The target is the regulatory protein PhoP from Microcella alkaliphila, or possibly one domain of it. The site is a mostly helical surface where a nonpolar patch of leucines and alanines is bordered by acidic side chains.

Target sequence: MREGFDSAATITMSAVEPPTPVRLDLSRHAVVRGHTVIPLSVREVEALALLAAEPGRVVRRSELTTAIWGDDPPSGARALDMVIRRIREKLGPGGDAIRSVRGAGFVLVSHPSLEVTARPA

Starting binder, a 90-residue minibinder: QSSFIGLYRAIKNKKGKYSKRTAKREALYLLIKRLYENKEVDIFEFARLKVLARIPGMSDEERLEKILKVLPSEKSREKFKKIFEEYKNI

Modelled complex:
């Protein structure tokens, strides 16, 4: 029988617990990890809302730029790629749920590190 | 109420800034935004609808078909069908 504390048990490590998924909470414009709230910019929310609207559907680059900038998109591809990069950074391990589809766009897929939440209206 | 035609005219009257097609799409977008503000669509439906309203190069028929598939209720679909009759006639 183990006593209440045991330094050796700490060292032998039950250290691998399942990763806690990050929660994408679009109604709060935030990524939530436990008690930490990471705010999303308006552009990041607009991209994520479109990607998450139909998980598994490849969203064309033109759809994403229309969602973010309307009929006045920036020149070149860099602005959208930067928005996606910032989203992935904020999602941490959950960023792997956003896949690039070469020559087409991006897709949000199921991923154990990401939970998508929308509040009822 | 003829909200679409009123919005279209207001947008089109801005000193030649908008083509007829762009003004039609912007008026449609503003009406979709009202659906979201009135909680008739959720954030995911709104995200899809605002792209469908504004994306260039889509035929009027395809735009209507795709918008109707996203709208969540028969009431909203019937409301939008009436709006789109005005849209097609401009």
């Amino acid at each position: 029988m183990r006593e209440g504390f045991d330094s050796a048990a700490t060292i032998t490590m039950s250290a691998v617990e399942p990763p806690t998924p990050v929660r994408l909470d679009l109604s709060r414009h935030a990524v939530v990890r436990g008690h930490t709230v990471i705010p999303l910019s308006v552009r990041e929310v607009e991209a994520l809302a479109l990607l998450a609207a139909e998980p598994g559907r490849v969203v064309r680059r033109s759809e994403l730029t229309t969602a973010i900038w309307g009929d006045d998109p920036p020149s070149g591809a860099r602005a959208l790629d930067m928005v996606i990069r910032r989203i992935r950074e904020k999602l941490g391990p959950g960023g792997d749920a956003i896949r690039s589809v070469r020559g087409a766009g991006f897709v949000l897929v199921s991923h154990p590190s990401l939970e998508v939440t929308a509040r009822p209206a | 109420q003829s909200s679409f035609i009123g919005l279209y005219r207001a947008i089109k009257n801005k000193k030649g800034k908008y083509s007829k097609r762009t003004a039609k799409r912007e008026a449609l977008y503003l009406l979709i935004k009202r659906l979201y503000e009135n909680k008739e669509v959720d954030i995911f439906e709104f995200a899809r609808l605002k792209v469908l309203a504004r994306i260039p190069g889509m035929s009027d028929e395809e735009r209507l078909e795709k918008i109707l598939k996203v709208l969540p209720s028969e009431k909203s679909r019937e409301k939008f069908k009436k709006i789109f009759e005005e849209y097609k006639n401009i």

The binder meets this site mainly through its third helix. All structures and binding effects here come from computation, not measurement. Each round makes replacements in the binder and compares the result with the working design, the best so far.

## Round 1: positions 43, 54 and 55

The predicted effect of phenylalanine in place of Ile43, with lysines in place of Arg54 and Ile55, is much weaker binding. Phe43 keeps target Leu26 and reaches Ala49 and Ala118, Lys54 stays peripheral, and Lys55 gives up target Glu63. Binder Arg25 gains a salt bridge to target Asp71, but binder Ala47 and Lys50 lose packing, suggesting that the helix sits less well.

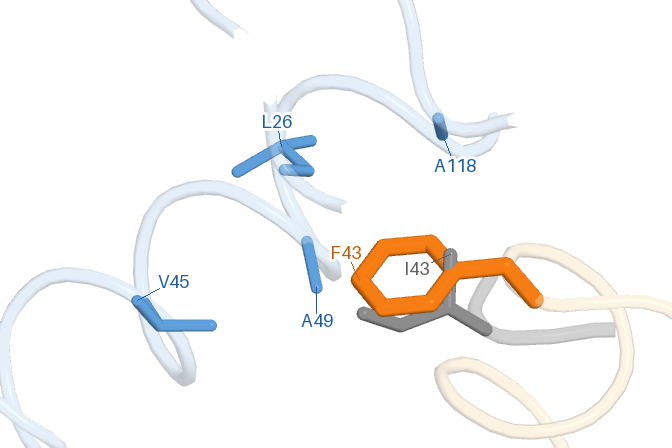
Phenylalanine (orange) in place of Ile43 (gray), with target Leu26, Val45, Ala49 and Ala118 (blue). Here and below, any dashes link polar atoms that lie close in one sampled model; only those that persist from model to model count as bonds in the text.

## Round 2: positions 43, 51 and 54

With methionine in place of Ile43, tyrosine in place of Val51 and threonine in place of Arg54, binding is expected to be greatly reduced. No reliable bound structure emerges. Val51 normally nestles among target Leu50, Glu63 and Ala67, where a ring may not fit, though any of these replacements could be responsible.

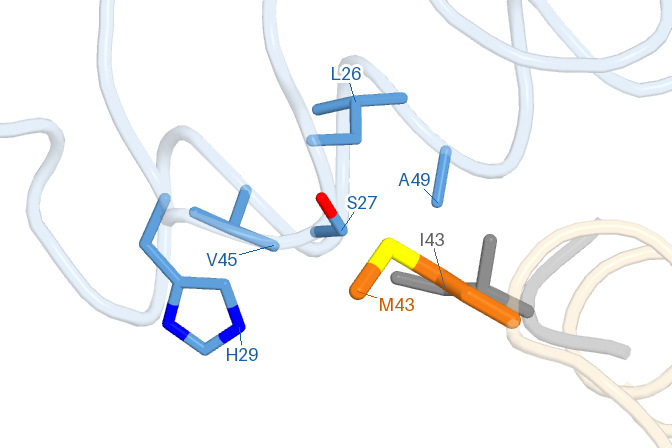
Methionine in place of Ile43, near target Leu26, Val45 and Ala49.

## Round 3: positions 26, 43 and 51

With lysine in place of Glu26, methionine in place of Ile43 and arginine in place of Val51, the modelled complex seems far more loosely bound. Its geometry is again uncertain. Lysine should suit nearby target Asp71, but arginine brings a long, charged chain to a largely nonpolar spot.

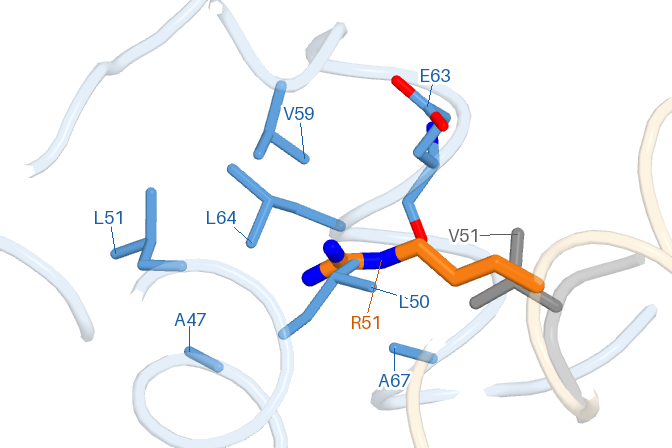
Arginine in place of Val51, laid onto the earlier design's pose, with target Leu50, Glu63 and Ala67.

## Round 4: positions 44, 50 and 55

Where isoleucine stands in place of Phe44, leucine in place of Lys50 and phenylalanine in place of Ile55, predicted affinity slips. Ile44 loses target Leu26 and Ala49, Leu50 cannot keep the salt bridge to target Glu46, and Phe55 leaves target Glu63. Binder Arg48 also loses its bridge to target Glu54. New hydrogen bonds from the binder's second helix apparently fail to compensate.

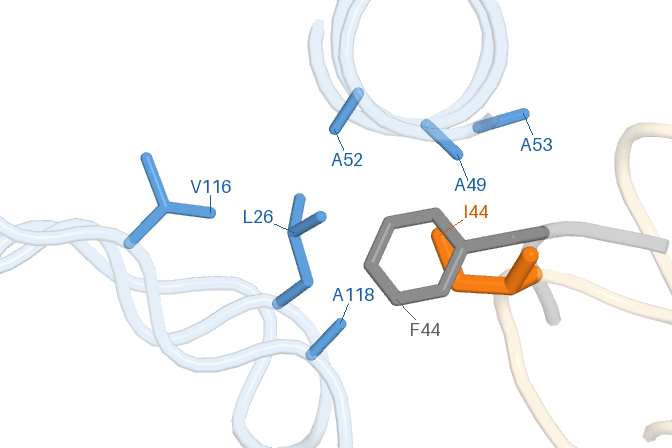
Isoleucine in place of Phe44, with target Leu26, Ala49, Ala52 and Ala53.

## Round 5: position 26

For isoleucine in place of Glu26, the computed verdict is a roughly equivalent binder. A negative charge beside target Asp71 disappears, but isoleucine only grazes that residue, and binder Lys50 loses touch with target Ala67. The repulsion may cost little, or the changes may cancel. Glu26 stays.

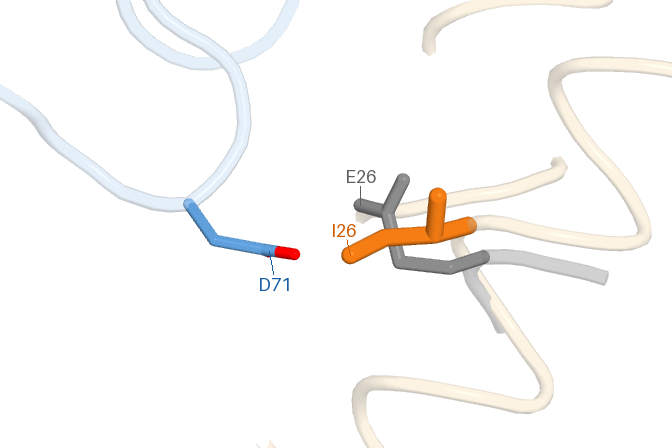
Isoleucine in place of Glu26, beside target Asp71.

## Round 6: position 56

Lysine in place of Pro56 is predicted to enhance affinity. The proline, in the loop after the third helix, has no lasting contact, whereas lysine lies against target Asp71. A positive charge plausibly suits this acidic edge, and removing proline may also free the backbone. This variant becomes the working design.

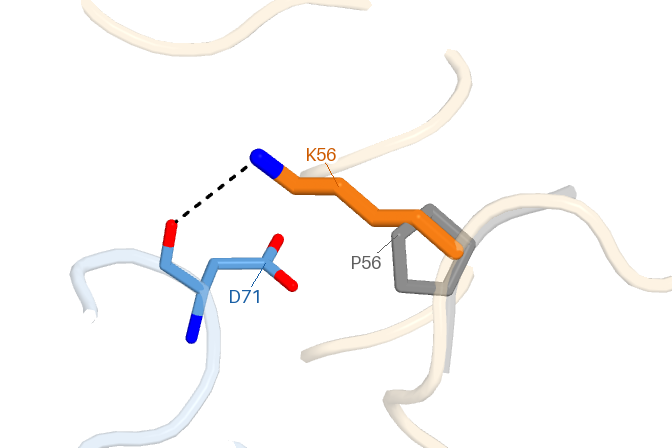
Lysine in place of Pro56, with target Asp71.

## Round 7: positions 48, 50 and 54

The expected effect of asparagines in place of Arg48 and Lys50, with threonine in place of Arg54, is far weaker binding. The model cannot place the binder with confidence. Short, neutral asparagines cannot reproduce the salt bridges to target Glu54 and Glu46, a probable cause, though the threonine may contribute.

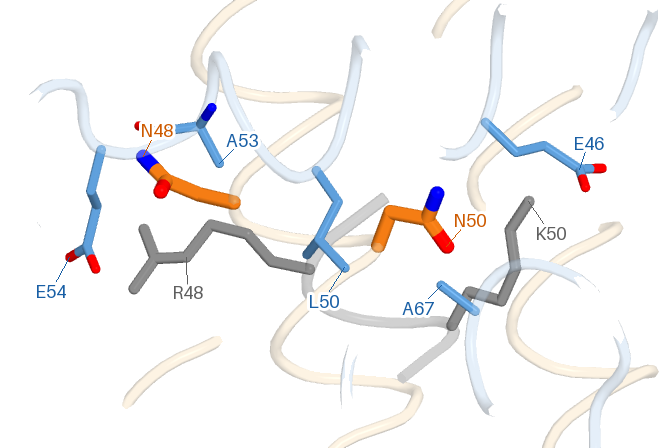
Asparagines in place of Arg48 and Lys50, with target Glu46, Leu50, Glu54 and Ala67.

## Round 8: position 22

With glutamine in place of Thr22, binding is predicted to be maintained. Threonine, on the second helix, rests against target Asp71, while glutamine merely brushes it, and binder Arg54 loses its packing against target Gly70. These outlying contacts seem to matter little. The working design is unchanged.

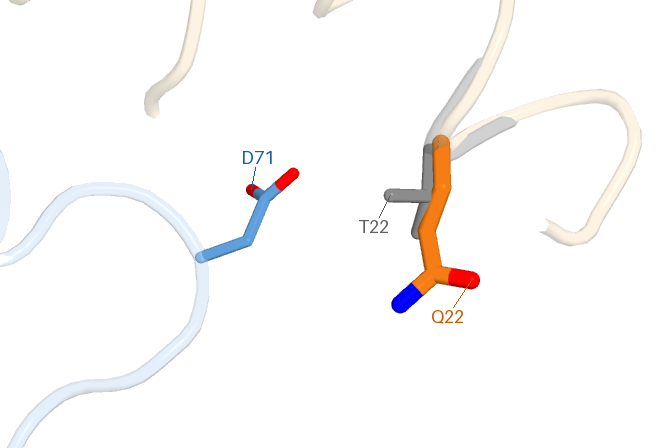
Glutamine in place of Thr22, near target Asp71.

## Round 9: positions 22, 44 and 51

With lysine in place of Thr22, glutamine in place of Phe44 and alanine in place of Val51, the modelled complex seems much more loosely bound. No trustworthy arrangement is found. Phe44 ordinarily covers target Leu26, Ala49, Ala52, Ala53 and Ala118. Making it polar while shrinking Val51 probably removes much of the hydrophobic contact.

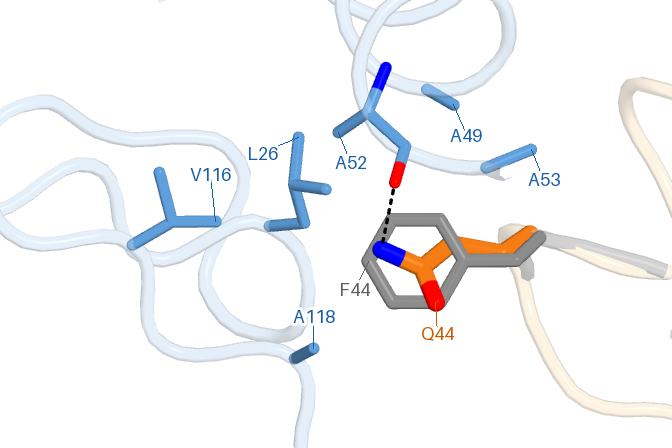
Glutamine in place of Phe44, with target Leu26, Ala49, Ala52, Ala53 and Ala118.

## Round 10: position 34

Where glutamine stands in place of Arg34, predicted affinity is essentially preserved. Neither side chain engages the target steadily from this point on the second helix. The replacement is not kept.

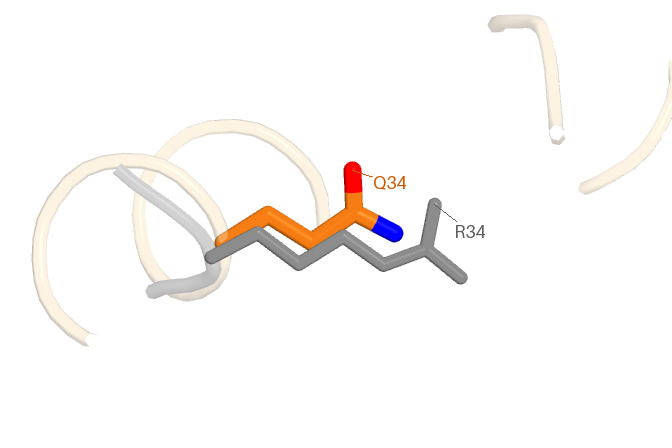
Glutamine in place of Arg34, with no target residue close enough to draw.

## Round 11: positions 6, 22 and 54

For glutamate in place of Gly6, glutamine in place of Thr22 and leucine in place of Arg54, the computed verdict is an improved binder. The contacts do not explain this: Glu6 has no steady partner, Gln22 loosens from target Asp71, and Leu54 only skims target Thr66, Gly70 and Asp71. Replacing glycine may stabilize the first helix, but that is conjecture. All three enter the working design.

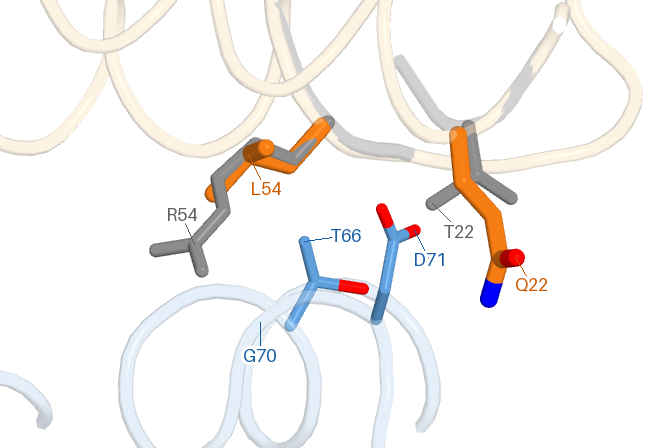
Leucine in place of Arg54 and glutamine in place of Thr22, with target Thr66, Gly70 and Asp71.

## Round 12: positions 25, 43 and 54

Valine in place of Arg25, asparagine in place of Ile43 and phenylalanine in place of Leu54 are together predicted to reduce affinity sharply. Val25 forfeits a salt bridge to target Asp71, although binder Arg21 forms one instead. Asn43 trades nonpolar contact with target Leu26 for a hydrogen bond to its backbone, possibly a poor exchange given the cost of shedding water. Phe54 settles against target Gly70 and Asp71, while binder Ile55 loses target Glu63.

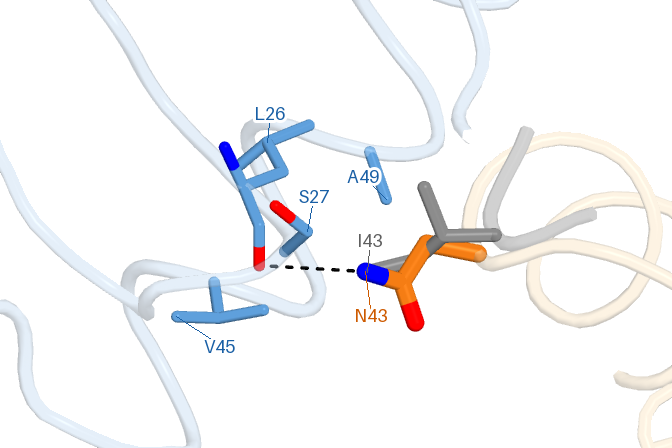
Asparagine in place of Ile43, with target Leu26, Ser27, Val45 and Ala49.

## Round 13: position 43

The computed effect of tryptophan in place of Ile43 is much weaker binding. Like phenylalanine earlier, it extends beyond target Leu26 to Ala49 and Ala118, while binder Ala47 loses target Leu50. Here the replacement acts alone, suggesting that a large ring props the helix away from its seat. Touching more residues need not mean fitting better.

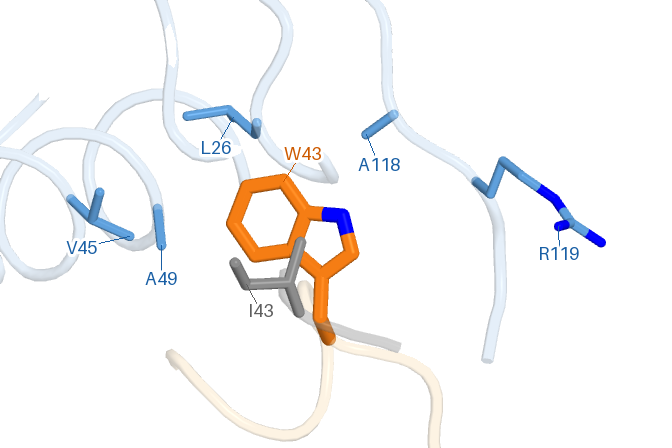
Tryptophan in place of Ile43, with target Leu26, Ala49 and Ala118.

## Round 14: positions 43, 50 and 51

With leucine in place of Ile43, tyrosine in place of Lys50 and arginine in place of Val51, binding is expected to be much reduced. The bound position is unresolved. Tyrosine lacks the charge that pairs Lys50 with target Glu46, and arginine may crowd the space beside target Leu50 and Ala67. The subtler leucine cannot be judged separately.

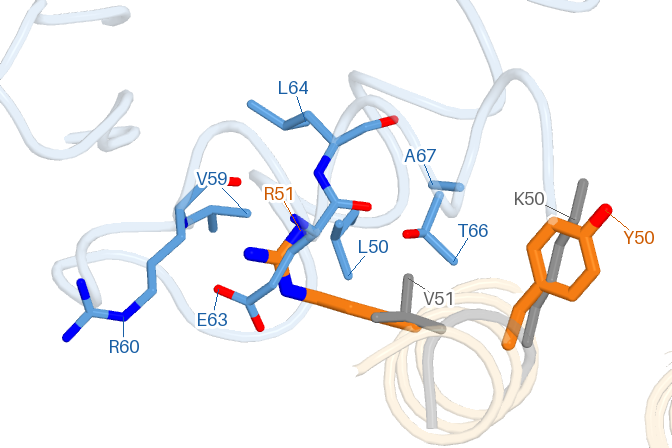
Arginine in place of Val51 and tyrosine in place of Lys50, laid onto the earlier design's pose, with target Leu50, Glu63 and Ala67.

## Round 15: positions 22, 47 and 48

With phenylalanines in place of Gln22 and Ala47, and serine in place of Arg48, the modelled complex seems far more loosely bound. Phe22 meets target Asp71, but Phe47 swaps target Leu50 for Glu46, perhaps lacking room where alanine fits. Ser48 loses the salt bridge to target Glu54 and hardly reaches Ala53.

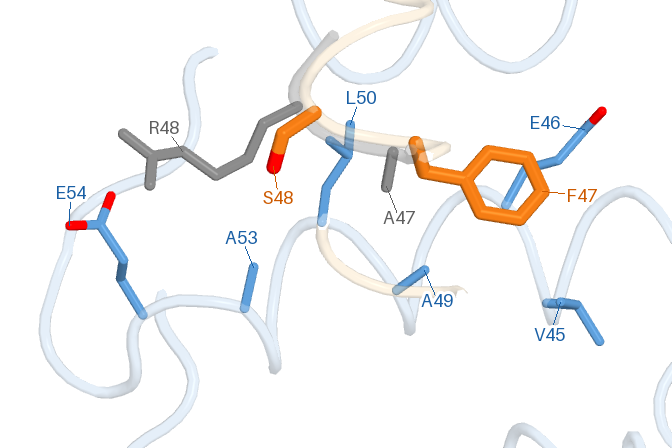
Phenylalanine in place of Ala47 and serine in place of Arg48, with target Glu46, Ala49, Leu50, Ala53 and Glu54.

## Round 16: position 22

Where histidine stands in place of Gln22, predicted affinity is about the same. Histidine adds packing and a hydrogen bond with target Asp71, but such a bond probably gains little where water can compete. Gln22 stays.

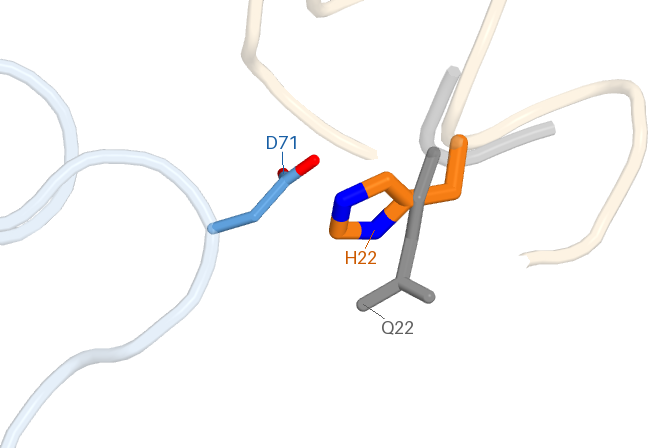
Histidine in place of Gln22, beside target Asp71.

## What the target wants

The best design comes from round 11. It carries Glu6, Gln22, Leu54 and Lys56, and is predicted to bind far better than the start, with a confidently modelled interface.

Final sequence: QSSFIELYRAIKNKKGKYSKRQAKREALYLLIKRLYENKEVDIFEFARLKVLALIKGMSDEERLEKILKVLPSEKSREKFKKIFEEYKNI

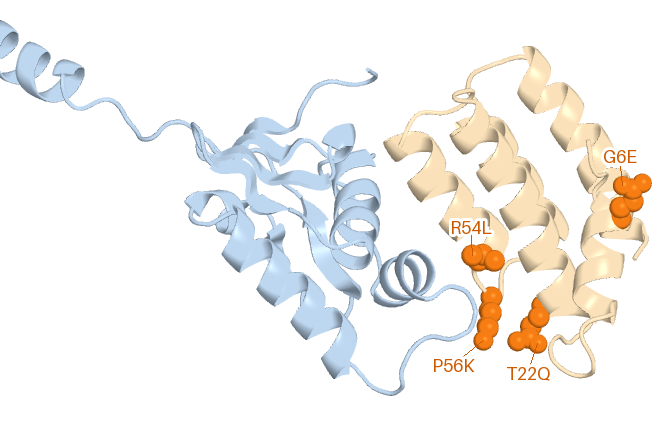
The final complex, target pale blue and binder pale orange, with side chains that differ from the start as orange spheres.

The predictions favor a closely fitted nonpolar face on the binder's third helix: Ile43 against target Leu26, aromatic Phe44 across the leucine and alanine patch, small Ala47 against target Ala49 and Leu50, and compact Val51 between target Leu50, Glu63 and Ala67. Just beyond, binder Ile55 meets target Glu63.

Around this core they favor long, positive side chains: binder Arg48 for target Glu54, Lys50 for target Glu46, and Arg25 and Lys56 for target Asp71. Binder positions 22, 26 and 34 tolerate the single replacements tried.

The predictions argue most directly against a bulky ring at binder position 43. They also discourage enlarging Ala47 or Val51, making the core polar, or neutralizing Arg48 and Lys50, although these lessons rest on combined replacements.